Target, a TerB family tellurite resistance protein from Chitinophagaceae: MAKGKPAKNGYILLPSQKTGFPMYREKIRSADQALVHLAYHCCLKDGEMQAEELDLIAASFVAKGVNKDLDLKEEMKVYQSYANDLRDETTYLIFLISTISPKYKLALFAFCADIVYRNHQVTMGEEILLHKLAGLLYISETESTTLQRFIHEMYLVEKANQF

Starting nanobody (VHH) binder: QVQLVQSGGGLVQAGGSLRLSCAASVRDFSLMLLGWYRQAPGKQRELVADITVDGNTYYADSGKGRFTISRDNAKNTVYLQMNRLKPEDTAVYYCHALTIVEGGGEAWGQGTQVTVSS

In silico complex, binder last:
């Protein structure tokens, strides 16, 4: 006797208990890796960034000394290998932030926001990402709003080549 | 620093059950990523189960269908219910947390011995 629920869009929803572990748990071991993957997530979660913009982000990592022990091209390949399978972004961000263990939380938030706003058009998913990051980094709503407005206006000035 | 205090291990016959508990003394327990690891003699420590902040659970194949991880945020406690235990489940079990509080990082419980006799 079949008591299965009707298929919806060709899929049947299963119980919430899941098996296996997210790939990023095995691949990301250091603070520098976690920072690089957070930056890539800010760049790429909702699409692809132009190669020139990725080069600017890579140059920022070099200037900070992040690439001493990392192959940034390999870390990009690792990010791409799991990014489409992320299902719990909050858990992912907690994992990254706890691994980074930031001393300067506002600066880390500003770094992420800068990447998002350079992506030209901020998506709904990117707005949600920044909201989650602010909460997880203990950035007040007032601090977050003010900082994001500042970053956005500086980008618009850069784009327009005038105030 | 986060402190994780475990309880609940011991000796049990094959086919039996145990519940492991791990209590944390922290303000933001609900934002912690929690899991259980185990280490059998002569083997590497292995991840057994994870639970996310949203309550999603993940299990190693070795405990699939027999082990259940849960969290009680009101009591700052994570549990591992282990049913239909096998001698191969004999190990020291460790609770594990990743936290963003007080500089972030990783915390481990002290470990608890689980011994399953045939």
């Amino acid at each position: 006797m079949a008591k299965g629920k009707p298929a919806k869009n060709g899929y049947i929803l299963l119980p919430s208990q899941k098996t296996g572990f997210p790939m990023y748990r095995e691949k990301i071991r250091s603070a520098d890796q976690a920072l690089v993957h957070l930056a890539y997530h800010c760049c790429l979660k909702d699409g692809e960034m132009q190669a020139e913009e990725l080069d600017l982000i890579a140059a920022s990592f070099v200037a900070k000394g992040v690439n001493k022990d990392l192959d940034l091209k390999e870390e990009m390949k690792v990010y791409q290998s799991y990014a489409n399978d992320l299902r719990d972004e909050t858990t992912y961000l907690i994992f990254l932030i706890s691994t980074i263990s930031p001393k300067y939380k506002l600066a880390l938030f500003a770094f992420c926001a800068d990447i998002v706003y350079r992506n030209h058009q901020v998506t709904m998913g990117e707005e949600i990402l920044l909201h989650k990051l602010a909460g997880l980094l203990y950035i007040s709503e007032t601090e977050s709003t003010t900082l994001q407005r500042f970053i956005h206006e500086m980008y618009l000035v850069e784009k327009a080549n005038q105030f | 620093q986060v402190q994780l205090v475990q309880s609940g291990g011991g000796l049990v016959q094959a086919g039996g059950s145990l519940r492991l508990s791990c209590a944390a003394s922290v303000r933001d327990f609900s934002l912690m990523l929690l899991g259980w690891y185990r280490q059998a003699p002569g083997k590497q420590r292995e991840l057994v189960a994870d639970i996310t902040v949203d309550g999603n659970t993940y299990y190693a194949d070795s405990g699939k269908g027999r082990f259940t991880i849960s969290r009680d945020n009101a009591k700052n406690t994570v549990y591992l219910q282990m049913n239909r235990l096998k001698p191969e489940d004999t190990a020291v079990y460790y609770c594990h947390a990743l936290t963003i509080v007080e500089g972030g990082g990783e915390a481990w419980g002290q470990g608890t011995q689980v011994t399953v006799s045939s």

All structures and outcomes described here were computed by a prediction model, and none was confirmed by experiment.

Trial 1 introduced G104S in CDR3, which was disfavored by the calculation. Gly104 had only grazed target Ser98 and Ser101, and with serine the model could not place the binder reliably. So little contact did not explain the loss, although the loop may have needed the backbone freedom of glycine. The starting design remained the parent sequence, the best so far and the basis for the next trial.

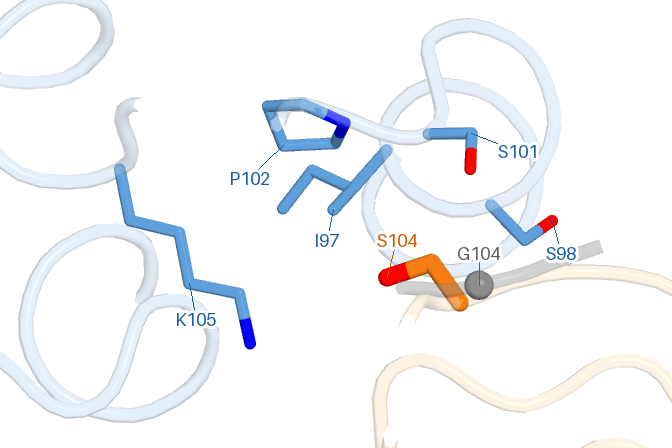
G104S is shown near target Ser98, Ser101 and Lys105, with the old side chain in gray, the new one in orange and target residues in blue. Each close-up shows one of several predicted models, with close polar atoms joined by dashes; only those that persist from model to model count as bonds in the text.

In trial 2, the CDR3 mutation I100F was predicted to destabilize the complex greatly and was discarded. Ile100 had rested on a largely hydrophobic target patch formed by Ile94, Ile97, Ser98, Leu136 and Tyr138. No dependable binding mode emerged with phenylalanine, suggesting that the patch suited a compact, branched side chain better than a broad, rigid ring.

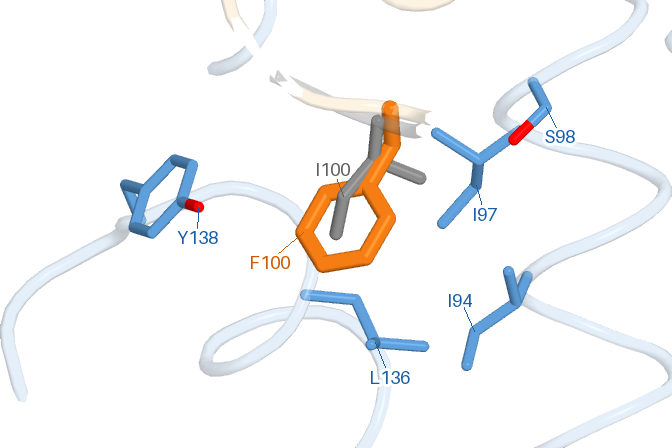
I100F is shown with target Ile94, Ile97, Ser98, Leu136 and Tyr138.

Trial 3 combined L31N in CDR1 with D50N in CDR2 and was far inferior by the score. Leu31 had lightly touched target Ile94, Leu136 and Tyr138, while Asp50 had lain against target Phe21 and formed a salt bridge with Arg25. The variant's position on the target was uncertain. Neutral asparagine could not preserve that salt bridge, a plausible cause, but its effect was not separated from that of L31N. Neither mutation was kept.

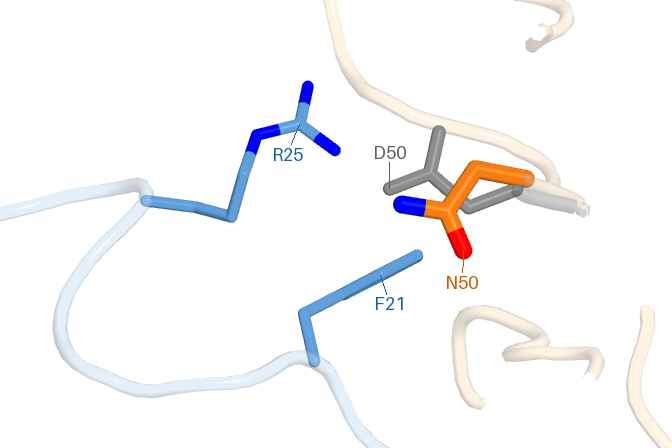
D50N is overlaid on the parent sequence's pose beside target Phe21 and Arg25.

L31P in CDR1 and N56H in CDR2, paired in trial 4, were computed to be unfavorable and were dropped. Both original residues had been peripheral, Leu31 beside the hydrophobic patch and Asn56 near target Lys18 and Asp88. The model did not settle on an arrangement for the variant. Proline may have constrained CDR1, but these faint contacts offered no clear explanation.

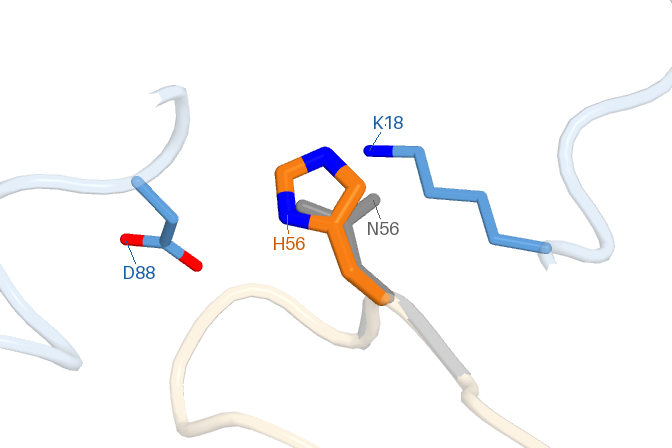
N56H is overlaid on the parent sequence's pose beside target Lys18 and Asp88.

Trial 5 made L33I in CDR1 and T57A in CDR2, which together were favored by the calculation. Ile33 packed against target Thr91, Ile94 and Phe95, as leucine had. Thr57 had shared a backbone hydrogen bond with target Lys18, whereas Ala57 made no persistent contact. The binder shifted, and its Val53 backbone gained a hydrogen bond to target Thr91. The pair may have seated the binder better on this helix, although neither mutation could be credited alone. Both entered the parent sequence.

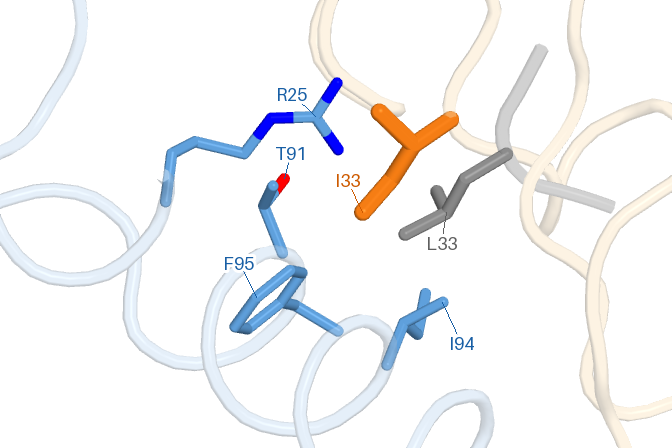
L33I is shown with target Arg25, Thr91, Ile94 and Phe95.

With Y59F in CDR2 and G103E in CDR3, the trial 6 variant was more likely to bind, by the model. Tyr59 had only skimmed target Thr19, Gly20 and Phe21. In a newly shifted pose, Phe59 lay against target Gln17 and formed backbone hydrogen bonds with Lys18 and Gly20, while binder Asn56 and Ala57 gained hydrogen bonds to target Ser16. Glu103 merely brushed target Ser101, to which the Gly103 backbone had been hydrogen bonded, and the bonds from binder Val53 to target Thr91 and from binder Gly105 to target Ser98 were lost. Closer pairing of CDR2 with the target loop may have outweighed these losses. Both mutations were carried forward, their separate effects unknown.

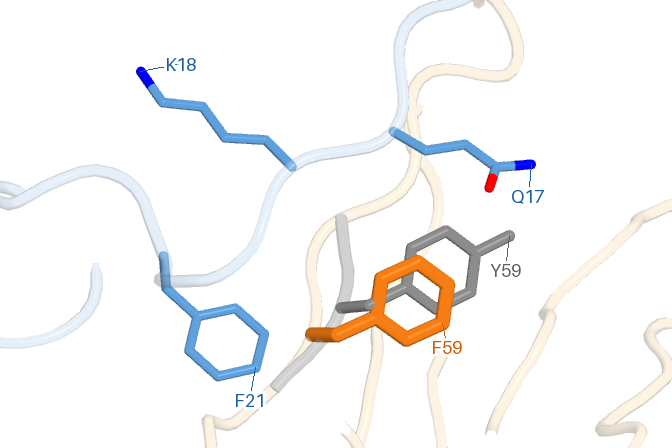
Y59F is shown with target Gln17, Lys18 and Phe21.

Trial 7 joined I33V in CDR1 to Y58P in CDR2 and was strongly disfavored by the calculation. Ile33 had covered target Thr91, Ile94 and Phe95, and Tyr58 had nestled against target Lys18, Gly20, Phe21 and Pro22. The variant could not be placed with confidence. Valine offered less hydrophobic surface, while proline removed both an aromatic ring and a backbone hydrogen bond donor, so either could have contributed. The parent sequence stood.

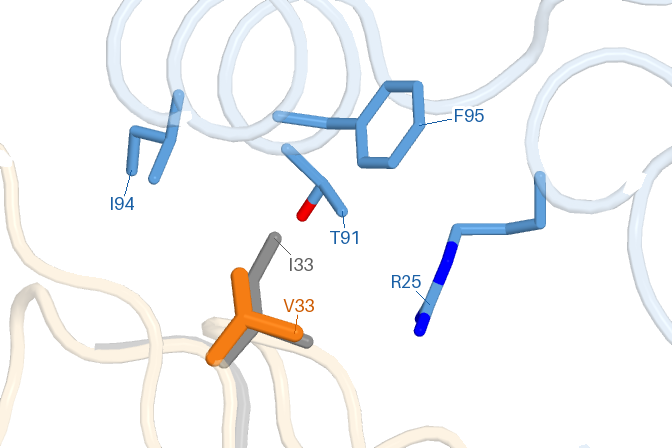
I33V is overlaid on the parent sequence's pose beside target Arg25, Thr91, Ile94 and Phe95.

The CDR2 mutation N56Y, tested in trial 8, was predicted to stabilize the complex. Asn56 had hydrogen bonded to the side chain and backbone of target Ser16, whereas Tyr56 packed against Ser16, Lys18 and Arg87. Binder Val53 regained its bond to target Thr91, and binder Ala57 lost its bond to target Ser16. A ring lying against the long lysine and arginine side chains was apparently worth more here than the polar contacts it replaced. N56Y was adopted.

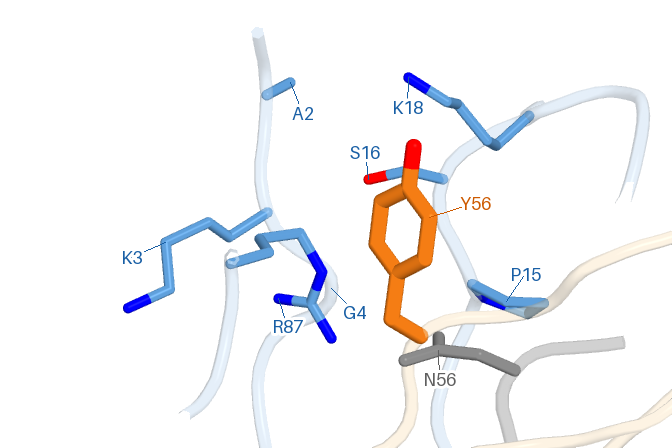
N56Y is shown among target residues including Pro15, Ser16, Lys18 and Arg87.

In trial 9, F59L in CDR2 was computed to be about neutral. Leu59 kept the backbone hydrogen bond that Phe59 had made with target Gly20 and added one with Lys18. Binder Ala57 again bonded to target Ser16, but binder Asp50 lost its packing against target Phe21. Position 59 acted mainly through its backbone at this stage, which may explain why either side chain served. The parent sequence retained Phe59.

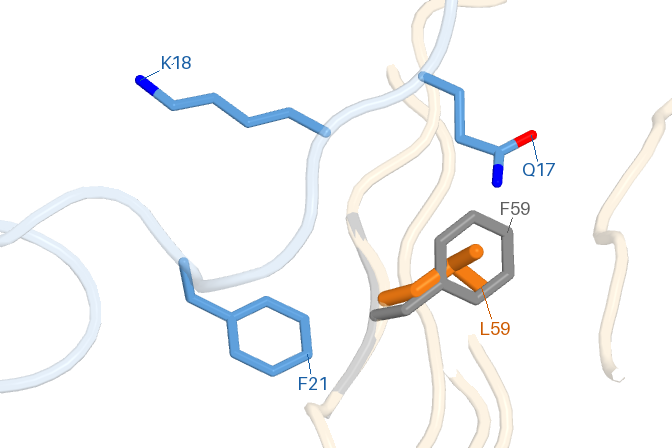
F59L is shown with target Gln17, Lys18 and Phe21.

Trial 10 brought D50E and Y58F into CDR2 and was roughly equivalent by the score. Glu50 preserved the contact with target Phe21 and the salt bridge with Arg25, and also lay along that arginine. Phe58, like tyrosine, met target Phe21 and Pro22, but touched Gly20 in place of Lys18. Conserving the negative charge and the aromatic ring seemed sufficient. With no gain, neither mutation was kept.

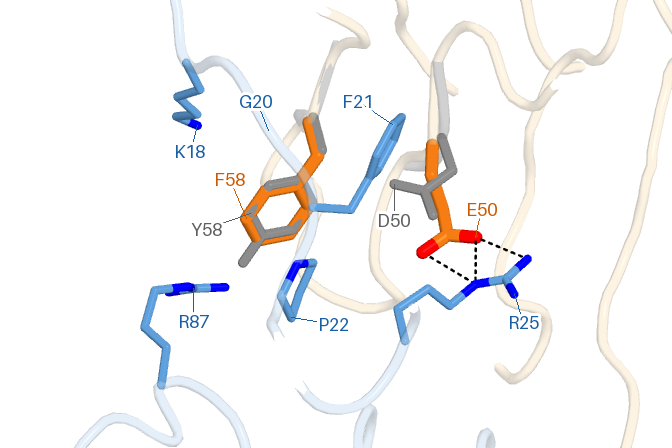
D50E and Y58F are shown with target Lys18, Gly20, Phe21, Pro22 and Arg25.

D54Y in CDR2 made the trial 11 variant much less likely to bind, by the model. Asp54 had formed a salt bridge with target Arg87 while sitting close to the like charge of Asp88. Tyr54 instead packed against target Asp88 and Thr90, and binder Tyr56 lost its contact with target Arg87. Engaging that arginine appeared to matter more than relieving the repulsion, and Asp54 was retained.

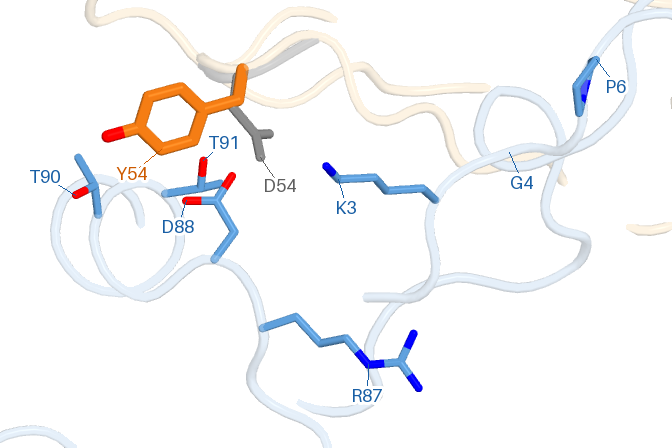
D54Y is shown among target residues including Arg87, Asp88, Thr90 and Thr91.

Trial 12 tested G104Y in CDR3, which was inferior by the score and was set aside. Tyr104 kept the backbone hydrogen bond that Gly104 had made to target Ser101 and added packing against Ile97, Ser101, Pro102 and Lys105. The contacts therefore did not account for the result. Because serine had also been disfavored here, a loop conformation best suited to glycine was a reasonable inference.

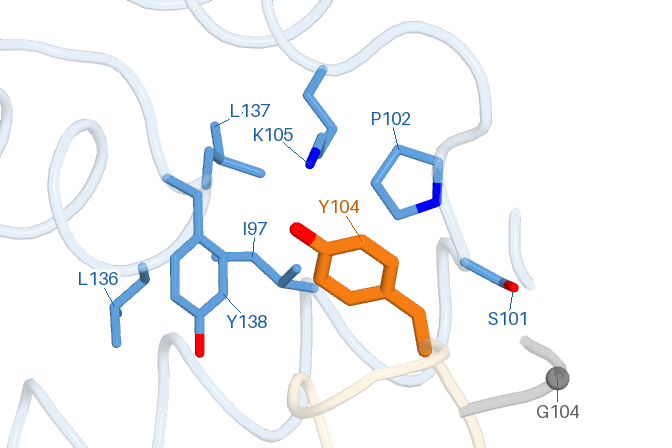
G104Y is shown near target Ile97, Ser101, Pro102 and Lys105, with the earlier binder overlaid on the new pose.

T52S in CDR2 and G105D in CDR3, combined in trial 13, were computed to be highly unfavorable. Thr52 had hydrogen bonded to target Arg87 and rested on Thr91, while Gly105 had made only marginal contact with target Ser98 and Ser101. No reliable complex was obtained. Loss of the threonine methyl group or a charged side chain replacing flexible glycine might have been responsible. Both mutations were rejected.

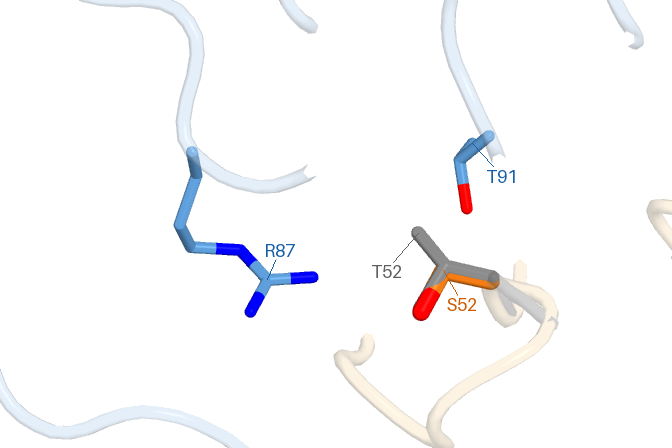
T52S is overlaid on the parent sequence's pose beside target Arg87 and Thr91.

Trial 14 paired Y56W in CDR2 with I100M in CDR3 and was predicted to destabilize the complex severely. Tyr56 had lain against target Ser16, Lys18 and Arg87. Ile100 had contacted target Ile94, Ile97, Leu136 and Tyr138, with a backbone hydrogen bond to Lys105. The variant's placement was unresolved. Tryptophan may have been too bulky, or methionine too long and flexible, and neither was carried forward.

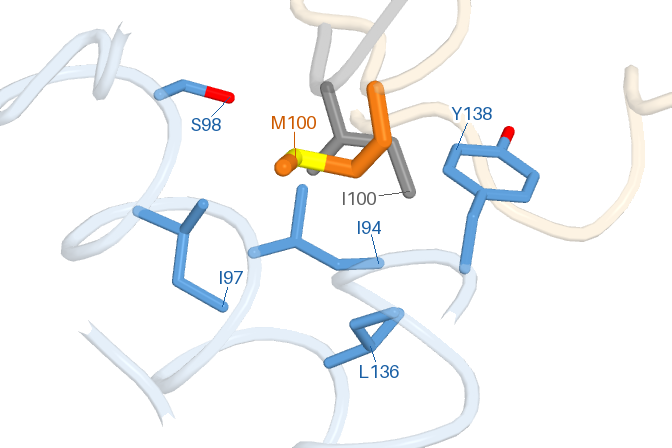
I100M is shown with target Ile94, Ile97, Ser98, Leu136 and Tyr138.

In trial 15, I100Y in CDR3 was heavily disfavored by the calculation and was not kept. Whereas Ile100 had fitted against the target's hydrophobic patch, tyrosine left the model without a trustworthy binding mode. Phenylalanine had behaved similarly, which pointed to the size and shape of the ring more than to its hydroxyl group.

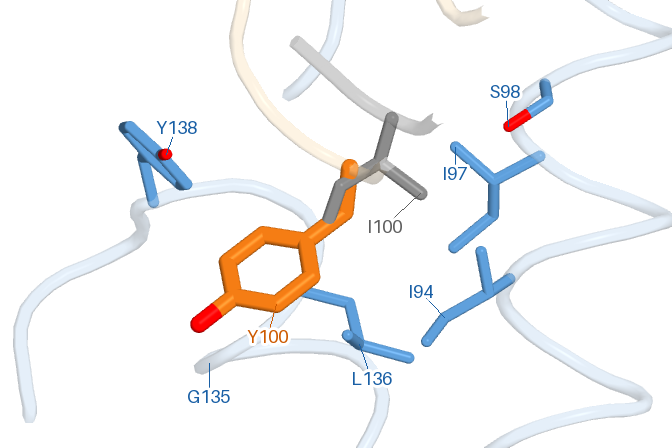
I100Y is shown with target Ile94, Ile97, Ser98, Gly135, Leu136 and Tyr138.

The best design was that of trial 8, carrying L33I, N56Y, T57A, Y59F and G103E. It was far superior to the starting design by the score, and its interface was predicted with confidence.

Final sequence: QVQLVQSGGGLVQAGGSLRLSCAASVRDFSLMILGWYRQAPGKQRELVADITVDGYAYFADSGKGRFTISRDNAKNTVYLQMNRLKPEDTAVYYCHALTIVEEGGEAWGQGTQVTVSS

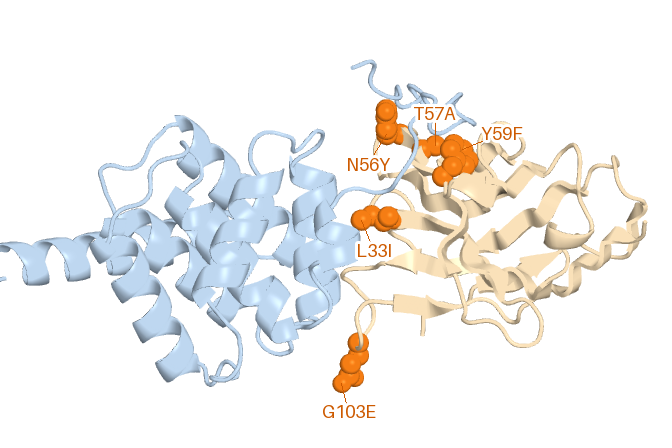
The final complex is shown with the target in pale blue, the binder in pale orange and the side chains that differ from the start as orange spheres.

Overall, the predictions favored a binder that met the target's hydrophobic helical surface with branched aliphatic side chains: Ile33 on Thr91, Ile94 and Phe95, and Ile100 on Ile94, Ile97, Leu136 and Tyr138. Along the target loop from Ser16 to Pro22, they favored tyrosine at binder position 56, an aromatic ring at 58 and backbone pairing at 59, where phenylalanine and leucine were comparable. Acidic residues at binder positions 50 and 54 matched target Arg25 and Arg87, respectively, with binder Thr52 also engaging Arg87. Binder Asp28, Leu47, Val53, Ala60, Lys64, Leu98 and Val101 made further modelled contacts but were never varied.

The predictions argued against aromatic residues at binder position 100, tyrosine in place of Asp54, and replacement of Gly104, even when this added contacts. Neutralizing Asp50, shortening Ile33 or Thr52, and introducing Asn31, Pro31, His56, Trp56, Pro58, Met100 or Asp105 were disfavored only in paired mutations, so the case against each was less certain.